Mutations in a nanobody directed at a Wohlfahrtiimonas helix-turn-helix protein

A phenylalanine, large and aromatic, ends a run of hydrophobic residues on one strand of the target, a helix-turn-helix domain-containing protein from Wohlfahrtiimonas. Around it, the site examined here takes in charged strand residues, parts of helices and a short polar loop. Nothing was measured: the structures were computed, and every statement about binding was inferred from them.

Target sequence, possibly a single domain of the protein: MTKKSLTNKLVYMLDILSHTSLNKLEAPRYGDTCINSTKSELEAKGCKFDHVDEMIPNRFGSESKFRRYYLIFIPEHLQKELDEYRKEKSAQPSKVKAPHSGTK

Starting nanobody (VHH), 121 residues: QVQLQESGGGLVQAGGSLRLSCAASGRTGSIIRMGWYRQAPGKERELVATITSKGKAFYADSVRGRFTIARDNAKNTVYLQMNSLNPEDTAVYYCNALQLNRASGLLYDYWGQGTQVTVSS

Structure prediction before any mutation:
Amino acid sequence: MTKKSLTNKLVYMLDILSHTSLNKLEAPRYGDTCINSTKSELEAKGCKFDHVDEMIPNRFGSESKFRRYYLIFIPEHLQKELDEYRKEKSAQPSKVKAPHSGTK
Amino acid sequence: QVQLQESGGGLVQAGGSLRLSCAASGRTGSIIRMGWYRQAPGKERELVATITSKGKAFYADSVRGRFTIARDNAKNTVYLQMNSLNPEDTAVYYCNALQLNRASGLLYDYWGQGTQVTVSS
């Protein structure tokens, strides 16, 4: 309780997964090269996932299967860590500020 | 694009039971999870129970064994049977639906307006 159970990468990905489903082809857009490992780590800490399979037929009768994962449950202790992460993220709006940019 | 309508709330004595219903209407394809959250005065909204389109249910520890969630996929309706109610269950109960847009991969949360449940001692 006094120490974080999630690494910075895991809490970042938990934030993404709370509003985006992903398959293994999409996860690298967020810097996650192994969505199955991320899913397994979060499951070990009490998160629950489900999936839908996406079948992409080719012209010659075979299909490629892509499993799309979506987060269906976040345990309370991880929700608290996610909430803290979101507060800290919003409290540092100037961290990526360019010298002449007004973006925030 | 999904509207949620709760019903079944009200006043009940401690030890009693209530059954909440929530019907989804509109563009209801790919609703992968429905559930119930609640918010008591001065508290944060908290999860009560969820159920997936495949029928897998998850419960908050505080309601496990007393509440049962069920889902009728054909009617896009979720039910919460609440037994052995105590005053700490008093809250506004909100229906929630999670929809997967398969084209974009985005998840959209929809919320009902809430229904009051009051448990008197």

Residues are numbered sequentially along each chain, not by an antibody scheme. All mutations were made in the nanobody, mostly in its binding loops, CDR1 to CDR3. Each trial was built on, and compared with, the best design so far, termed the template. The first template could not be placed confidently on the target.

1. The CDR3 mutations p.Leu100Lys and p.Gly105Asn were predicted to impair binding. They added a charge and a polar amide to the loop, but with neither design reliably positioned, no contact could explain the loss. The template was kept.

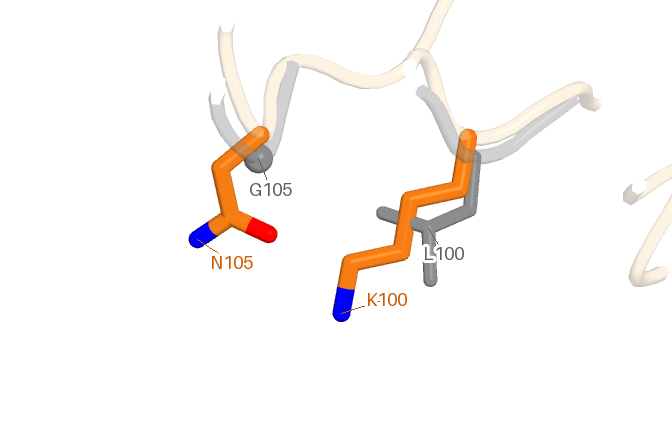
Close-up of p.Leu100Lys and p.Gly105Asn, old binder overlaid on the new pose, with old side chains gray and new ones orange; target residues, blue elsewhere, are too distant to be drawn. These views use one predicted model apiece and draw its polar contacts as dashes; some don't hold up in repeat predictions, and the text doesn't count them.

2. A predicted loss also followed p.Ile32Leu in CDR1, p.Thr50Val in CDR2 and p.Leu100Pro in CDR3. The position on the target remained uncertain, leaving the cause unknown, and none was retained.

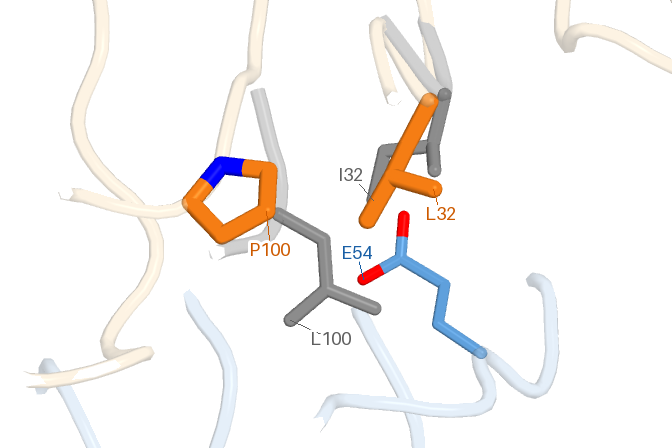
Mutations p.Leu100Pro and p.Ile32Leu with target Glu54, old binder overlaid on the new pose.

3. In CDR2, p.Thr52Ser and p.Phe58Tyr were predicted to improve binding. A credible complex emerged, with Tyr58 resting against target Lys48, Ile72 and Phe73, and Ser52 grazing target Asp50 and Ile72. Tyrosine plausibly suited this patch, offering a ring to the hydrophobic residues and a polar tip compatible with a nearby lysine. The two mutations' contributions could not be separated, and both entered the template.

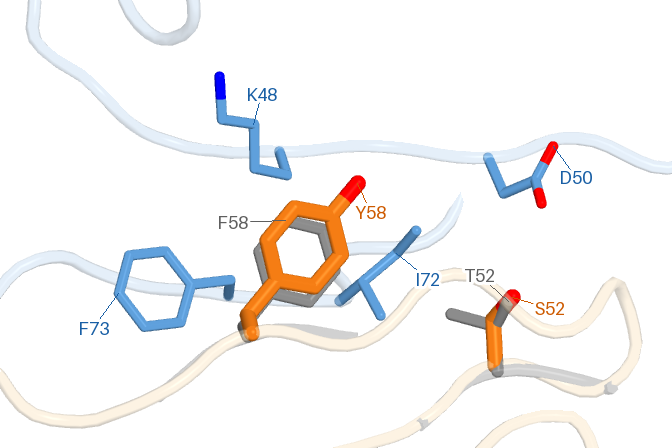
Mutations p.Phe58Tyr and p.Thr52Ser with target Lys48, Asp50, Ile72 and Phe73, old binder overlaid on the new pose.

4. Combining p.Thr50Pro and p.Lys56Asn in CDR2 with p.Ala103His in CDR3 gave a predicted gain. Pro50 packed against target Ile72 and Phe73, which threonine had only brushed, and Asn56 hydrogen-bonded to target Asp50, which lysine had scarcely reached. Position 103 made no stable contact before or after. Further hydrogen bonds appeared from binder Ser52 to target Asp50, from the binder Ile32 backbone to target Tyr70, and from binder Arg33 to the target Leu71 backbone, suggesting closer seating along the strands. All three mutations were carried forward.

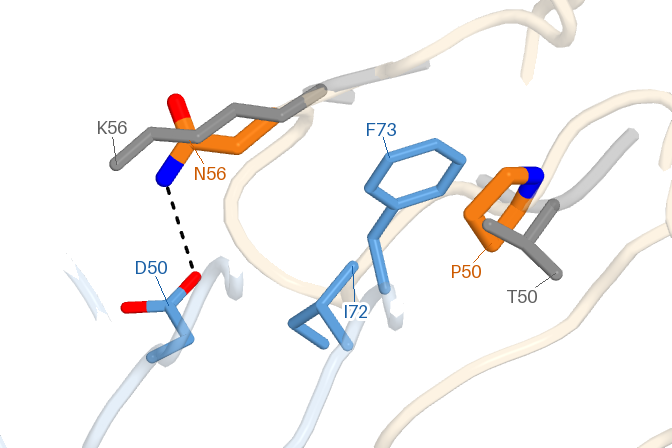
Mutations p.Thr50Pro and p.Lys56Asn with target Asp50, Ile72 and Phe73.

5. On its own, p.Lys54Ser in CDR2 left predicted binding essentially unchanged. Lysine had formed a salt bridge with target Asp50 and hydrogen bonds to the side chain and backbone of target His51; serine instead hydrogen-bonded to Asp50. A backbone bond between binder Leu107 and target His19 also disappeared. The salt bridge thus seemed dispensable, perhaps because a neutral donor could serve the carboxylate. The template kept Lys54.

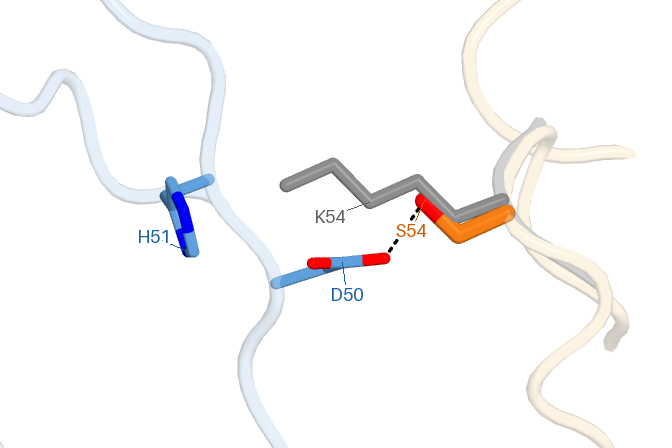
Mutation p.Lys54Ser with target Asp50 and His51.

6. The pair p.Tyr59Gly in CDR2 and p.Arg102Lys in CDR3 was expected to reduce affinity sharply. Tyr59 had lightly touched target Phe73 and Arg102 had lain against target Val52, whereas the variant could not be confidently placed. Glycine may have loosened the strand beside binder Tyr58, or lysine may have replaced arginine's packing poorly. Both were discarded.

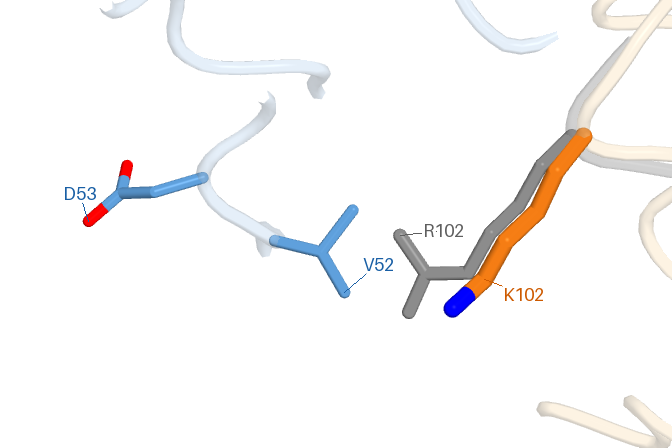
Mutation p.Arg102Lys with target Val52 and Asp53.

7. The single CDR3 mutation p.Leu98Val was predicted to improve binding. Leucine had made marginal contact with target Leu71 and valine made no lasting contact, so the interface did not explain the gain. A β-branched residue may have steadied the base of the loop. Val98 joined the template.

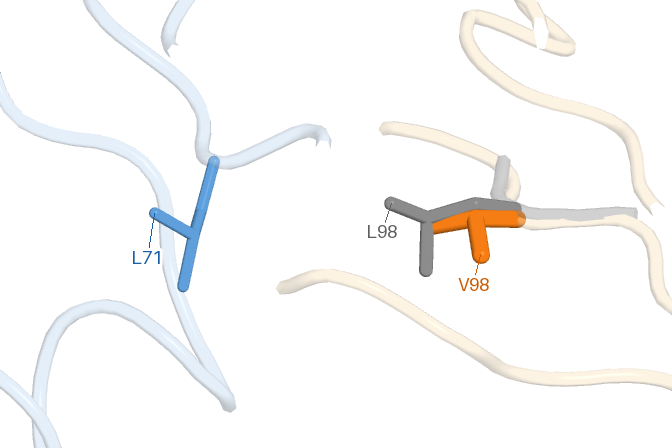
Mutation p.Leu98Val with target Leu71.

8. Together, p.Leu100Ile, p.Gly105Val and p.Leu106Arg in CDR3 produced a predicted loss. The nanobody shifted, and residue 100 packed on target Tyr70 instead of Arg68. Val105 met target Thr20 and Glu26 and kept glycine's backbone bonds to Ser21, but not that to Thr20. Arg106 skimmed only target His19, where leucine had also reached Thr20. No one mutation could be blamed, and the template stood.

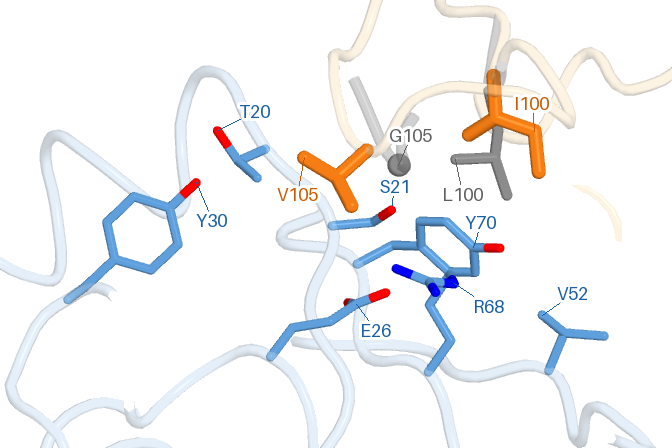
Mutations p.Gly105Val and p.Leu100Ile with target Thr20, Ser21, Glu26, Arg68 and Tyr70.

9. With p.Ser52Thr, p.Ser53Asn and p.Tyr58Thr in CDR2 came a large predicted loss. No reliable complex remained. Threonine was probably too small to span target Lys48, Ile72 and Phe73 as Tyr58 had, although the Ser52 bond to target Asp50 and the faint Ser53 contact with target Tyr70 were also at stake. The set was rejected.

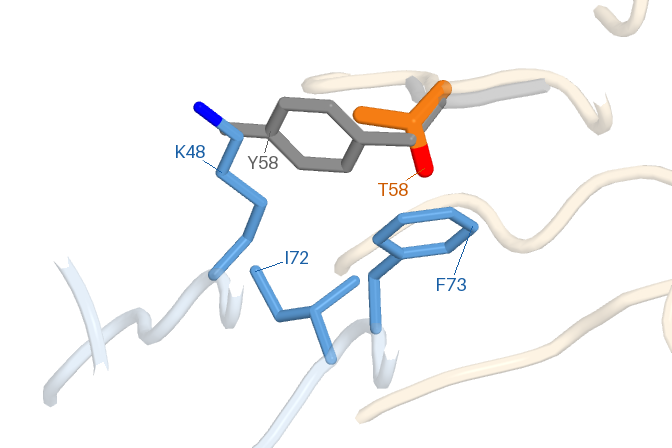
Mutation p.Tyr58Thr with target Lys48, Ile72 and Phe73, variant overlaid on the earlier pose.

10. Introducing p.Asn56Arg and p.Tyr59Lys in CDR2 and p.Leu107Glu in CDR3 was predicted to impair binding severely. Despite its complementary charge, Arg56 only grazed target Asp50 and Ile72, forfeiting asparagine's hydrogen bond. Lys59, like tyrosine, hardly touched target Phe73. Glu107 packed on target Thr20 and Ser21 and bonded to the Ser21 backbone, but lost leucine's packing and backbone pairing with His19. Binder Gly105 also lost its bond to target Thr20. Both regions appeared disturbed, and nothing was retained.

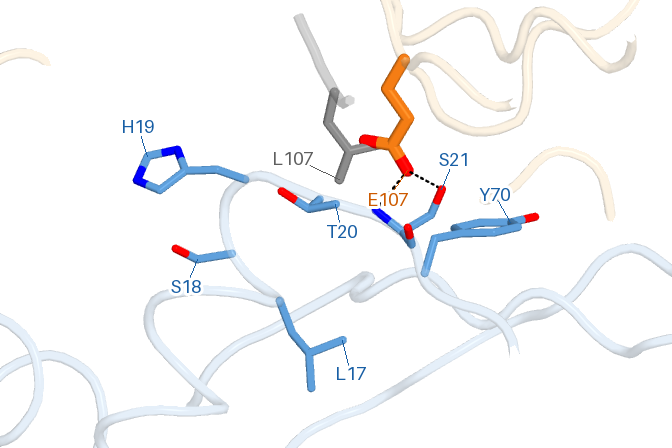
Mutation p.Leu107Glu with target His19, Thr20 and Ser21.

11. Tested alone, p.Gly105Val was expected to reduce affinity. Valine preserved the backbone bonds to target Ser21 and packed on target Arg68, but the bond to Thr20 vanished, the nanobody moved, and binder Lys54 lost its hydrogen bond to the target His51 side chain. In this template, the added bulk seemed to cost more than it contributed, so glycine stayed.

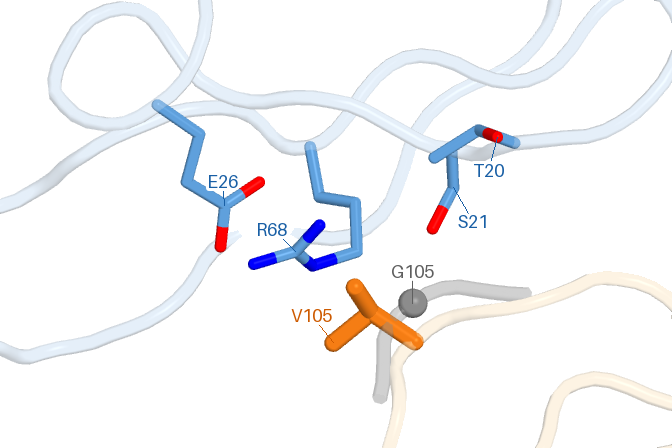
Mutation p.Gly105Val with target Thr20, Ser21, Glu26 and Arg68.

12. A large predicted loss accompanied p.Arg33Met in CDR1 with p.Leu100Asn and p.Gly105Thr in CDR3. The variant had no dependable placement. Arg33 had packed on target Ile72 and donated a hydrogen bond to the Leu71 backbone, which a methionine side chain cannot do. The packing of Leu100 on target Arg68 and the Gly105 bonds to target Thr20 and Ser21 may also have mattered. The template was unchanged.

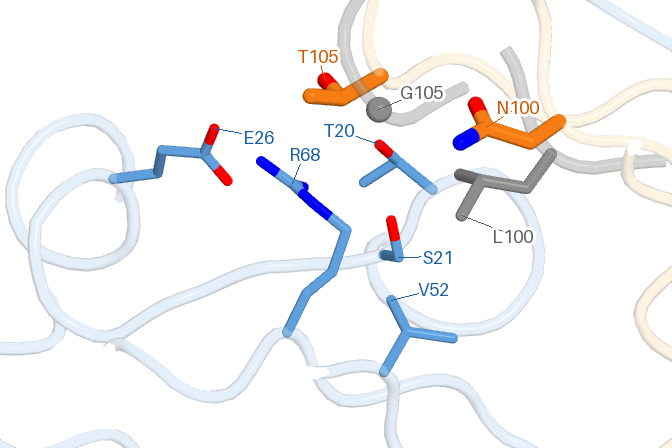
Mutations p.Gly105Thr and p.Leu100Asn with target Thr20, Ser21 and Arg68, variant overlaid on the earlier pose.

13. Pairing p.Tyr59Val with p.Gly105Val was predicted to impair binding. Residue 59 stayed at the fringe of target Phe73. Val105 packed against target Thr20, Leu22 and Glu26 and remained bonded to Ser21, yet again lacked glycine's bond to Thr20. The extra packing was apparently insufficient, and neither mutation was kept.

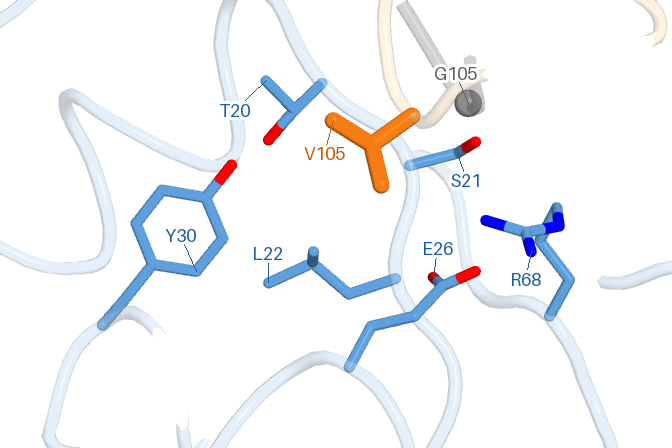
Mutation p.Gly105Val with target Thr20, Ser21, Leu22 and Glu26.

14. The mutations p.Ser52Thr and p.Lys54Arg in CDR2, with p.Leu106Pro in CDR3, were expected to reduce affinity greatly. Thr52 still met target Ile72 but lost serine's bond to Asp50. Arg54 kept the salt bridge to target Asp50 and the bond to the His51 backbone, though not to its side chain; Pro106 remained peripheral. Binder Leu100 gained packing on target Tyr70, but binder Arg33, Pro50 and Asn56 lost their respective holds on target Leu71, Ile72 and Asp50. Threonine's extra methyl group may have crowded this network, although that was not isolated. All three were dropped.

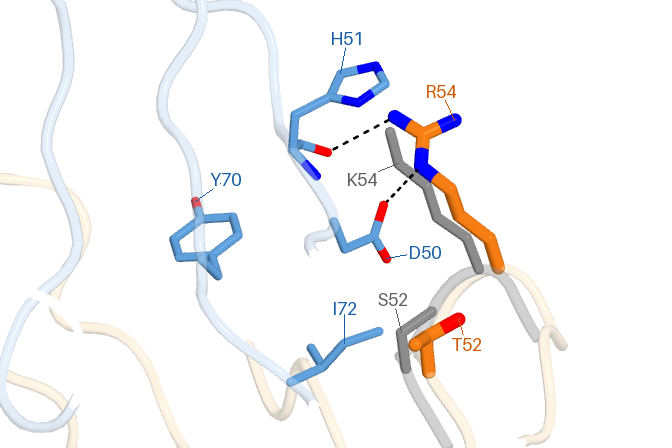
Mutations p.Lys54Arg and p.Ser52Thr with target Asp50, His51, Tyr70 and Ile72.

15. In CDR3, p.Leu100Ile, p.Gly105Val and p.Tyr108Leu were expected to enhance affinity. Ile100 only brushed target Val52 and Arg68, while Val105 packed on target Thr20, Leu22 and Glu26 and paired its backbone with Ser21. Residue 108 had no persistent contact in either design. The set differed from trial 8 only in keeping Leu106 and introducing Leu108, so one or both of these probably made the difference, perhaps through loop shape. This variant became the template.

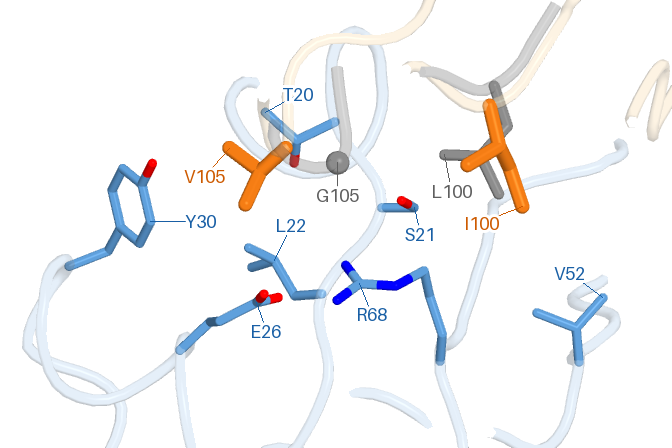
Mutations p.Gly105Val and p.Leu100Ile with target Thr20, Ser21, Leu22, Glu26, Val52 and Arg68.

16. Adding p.Ser53Tyr in CDR2 and p.Leu106Arg in CDR3 led to a predicted loss. Serine had just reached target Tyr70, whereas Tyr53 packed on target Val52 and bonded to the His51 backbone. Arg106, like leucine, skimmed target His19 and Thr20. These contacts did not account for the result, and the template was retained.

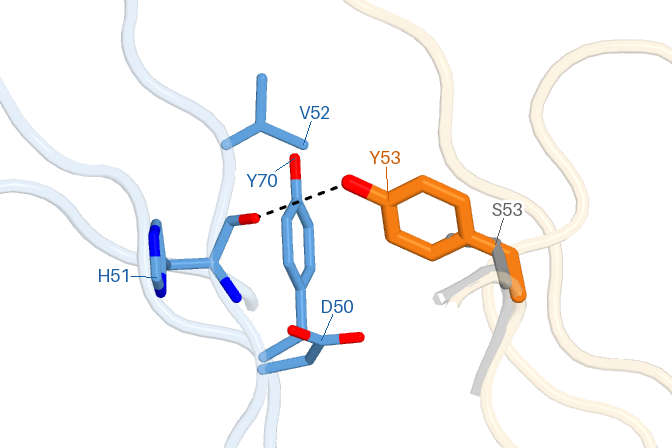
Mutation p.Ser53Tyr with target Asp50, His51, Val52 and Tyr70.

17. The combination of p.Tyr59Leu in CDR2 with p.Ile100Tyr and p.Val105Met in CDR3 was predicted to impair binding markedly. The model no longer settled on a confident complex. Larger residues may have fitted poorly where Ile100 had approached target Val52 and Arg68 and Val105 had lain against target Thr20, Leu22 and Glu26, though the change at 59, beside target Phe73, could have contributed. None was adopted.

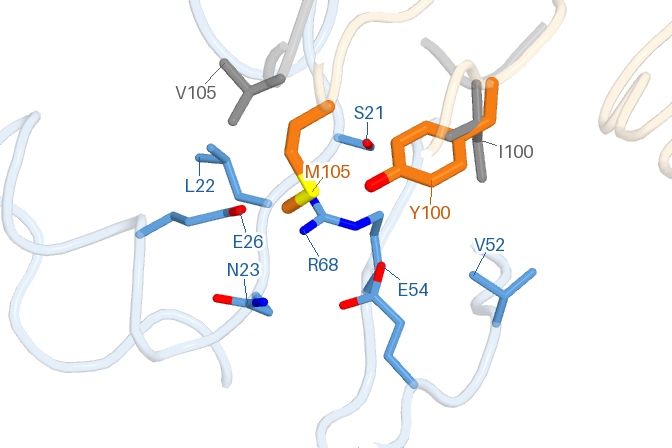
Mutations p.Val105Met and p.Ile100Tyr with target Leu22, Glu26, Val52 and Arg68, variant overlaid on the earlier pose.

The best design overall came from trial 15. It carried p.Thr50Pro, p.Thr52Ser, p.Lys56Asn, p.Phe58Tyr, p.Leu98Val, p.Leu100Ile, p.Ala103His, p.Gly105Val and p.Tyr108Leu. It was predicted to bind far better than the starting nanobody, with an interface modelled at moderate confidence.

Final sequence: QVQLQESGGGLVQAGGSLRLSCAASGRTGSIIRMGWYRQAPGKERELVAPISSKGNAYYADSVRGRFTIARDNAKNTVYLQMNSLNPEDTAVYYCNAVQINRHSVLLLDYWGQGTQVTVSS

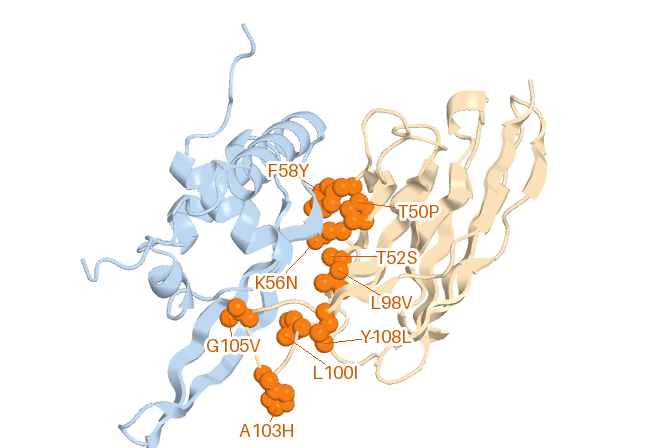
The final complex, with the target pale blue, the binder pale orange and side chains that differ from the start as orange spheres.

The predictions favored a binder that covered target Ile72 and Phe73 with nonpolar surface, supplied by Pro50, framework Leu47 and the ring of Tyr58, which also reached target Lys48. Target Asp50 was best served by short hydrogen-bond donors, Ser52 and Asn56; at binder position 54, lysine and serine fared alike. In CDR1, Ile32 packed on target Tyr70 and Arg33 provided a long donor to the target Leu71 backbone. In CDR3, the models favored backbone pairing of Val105 with target Ser21 and of Leu107 with target His19, supported by aliphatic packing. Valine was preferred to leucine at 98, but at 105 it featured in a gain only alongside Ile100 and Leu108.

The predictions argued against threonine at binder position 52 or 58, arginine at 56 or 106, glutamate at 107, bulkier residues at 100 and 105, and replacing Arg33 or Tyr59. These warnings all came from combined mutations and remain tentative. Framework Glu44 lay near the like-charged target Asp83, a possible repulsion that went untested. Overall, the models favored preserving the hydrogen bonds along the target's strands and loop over simply adding charge or bulk.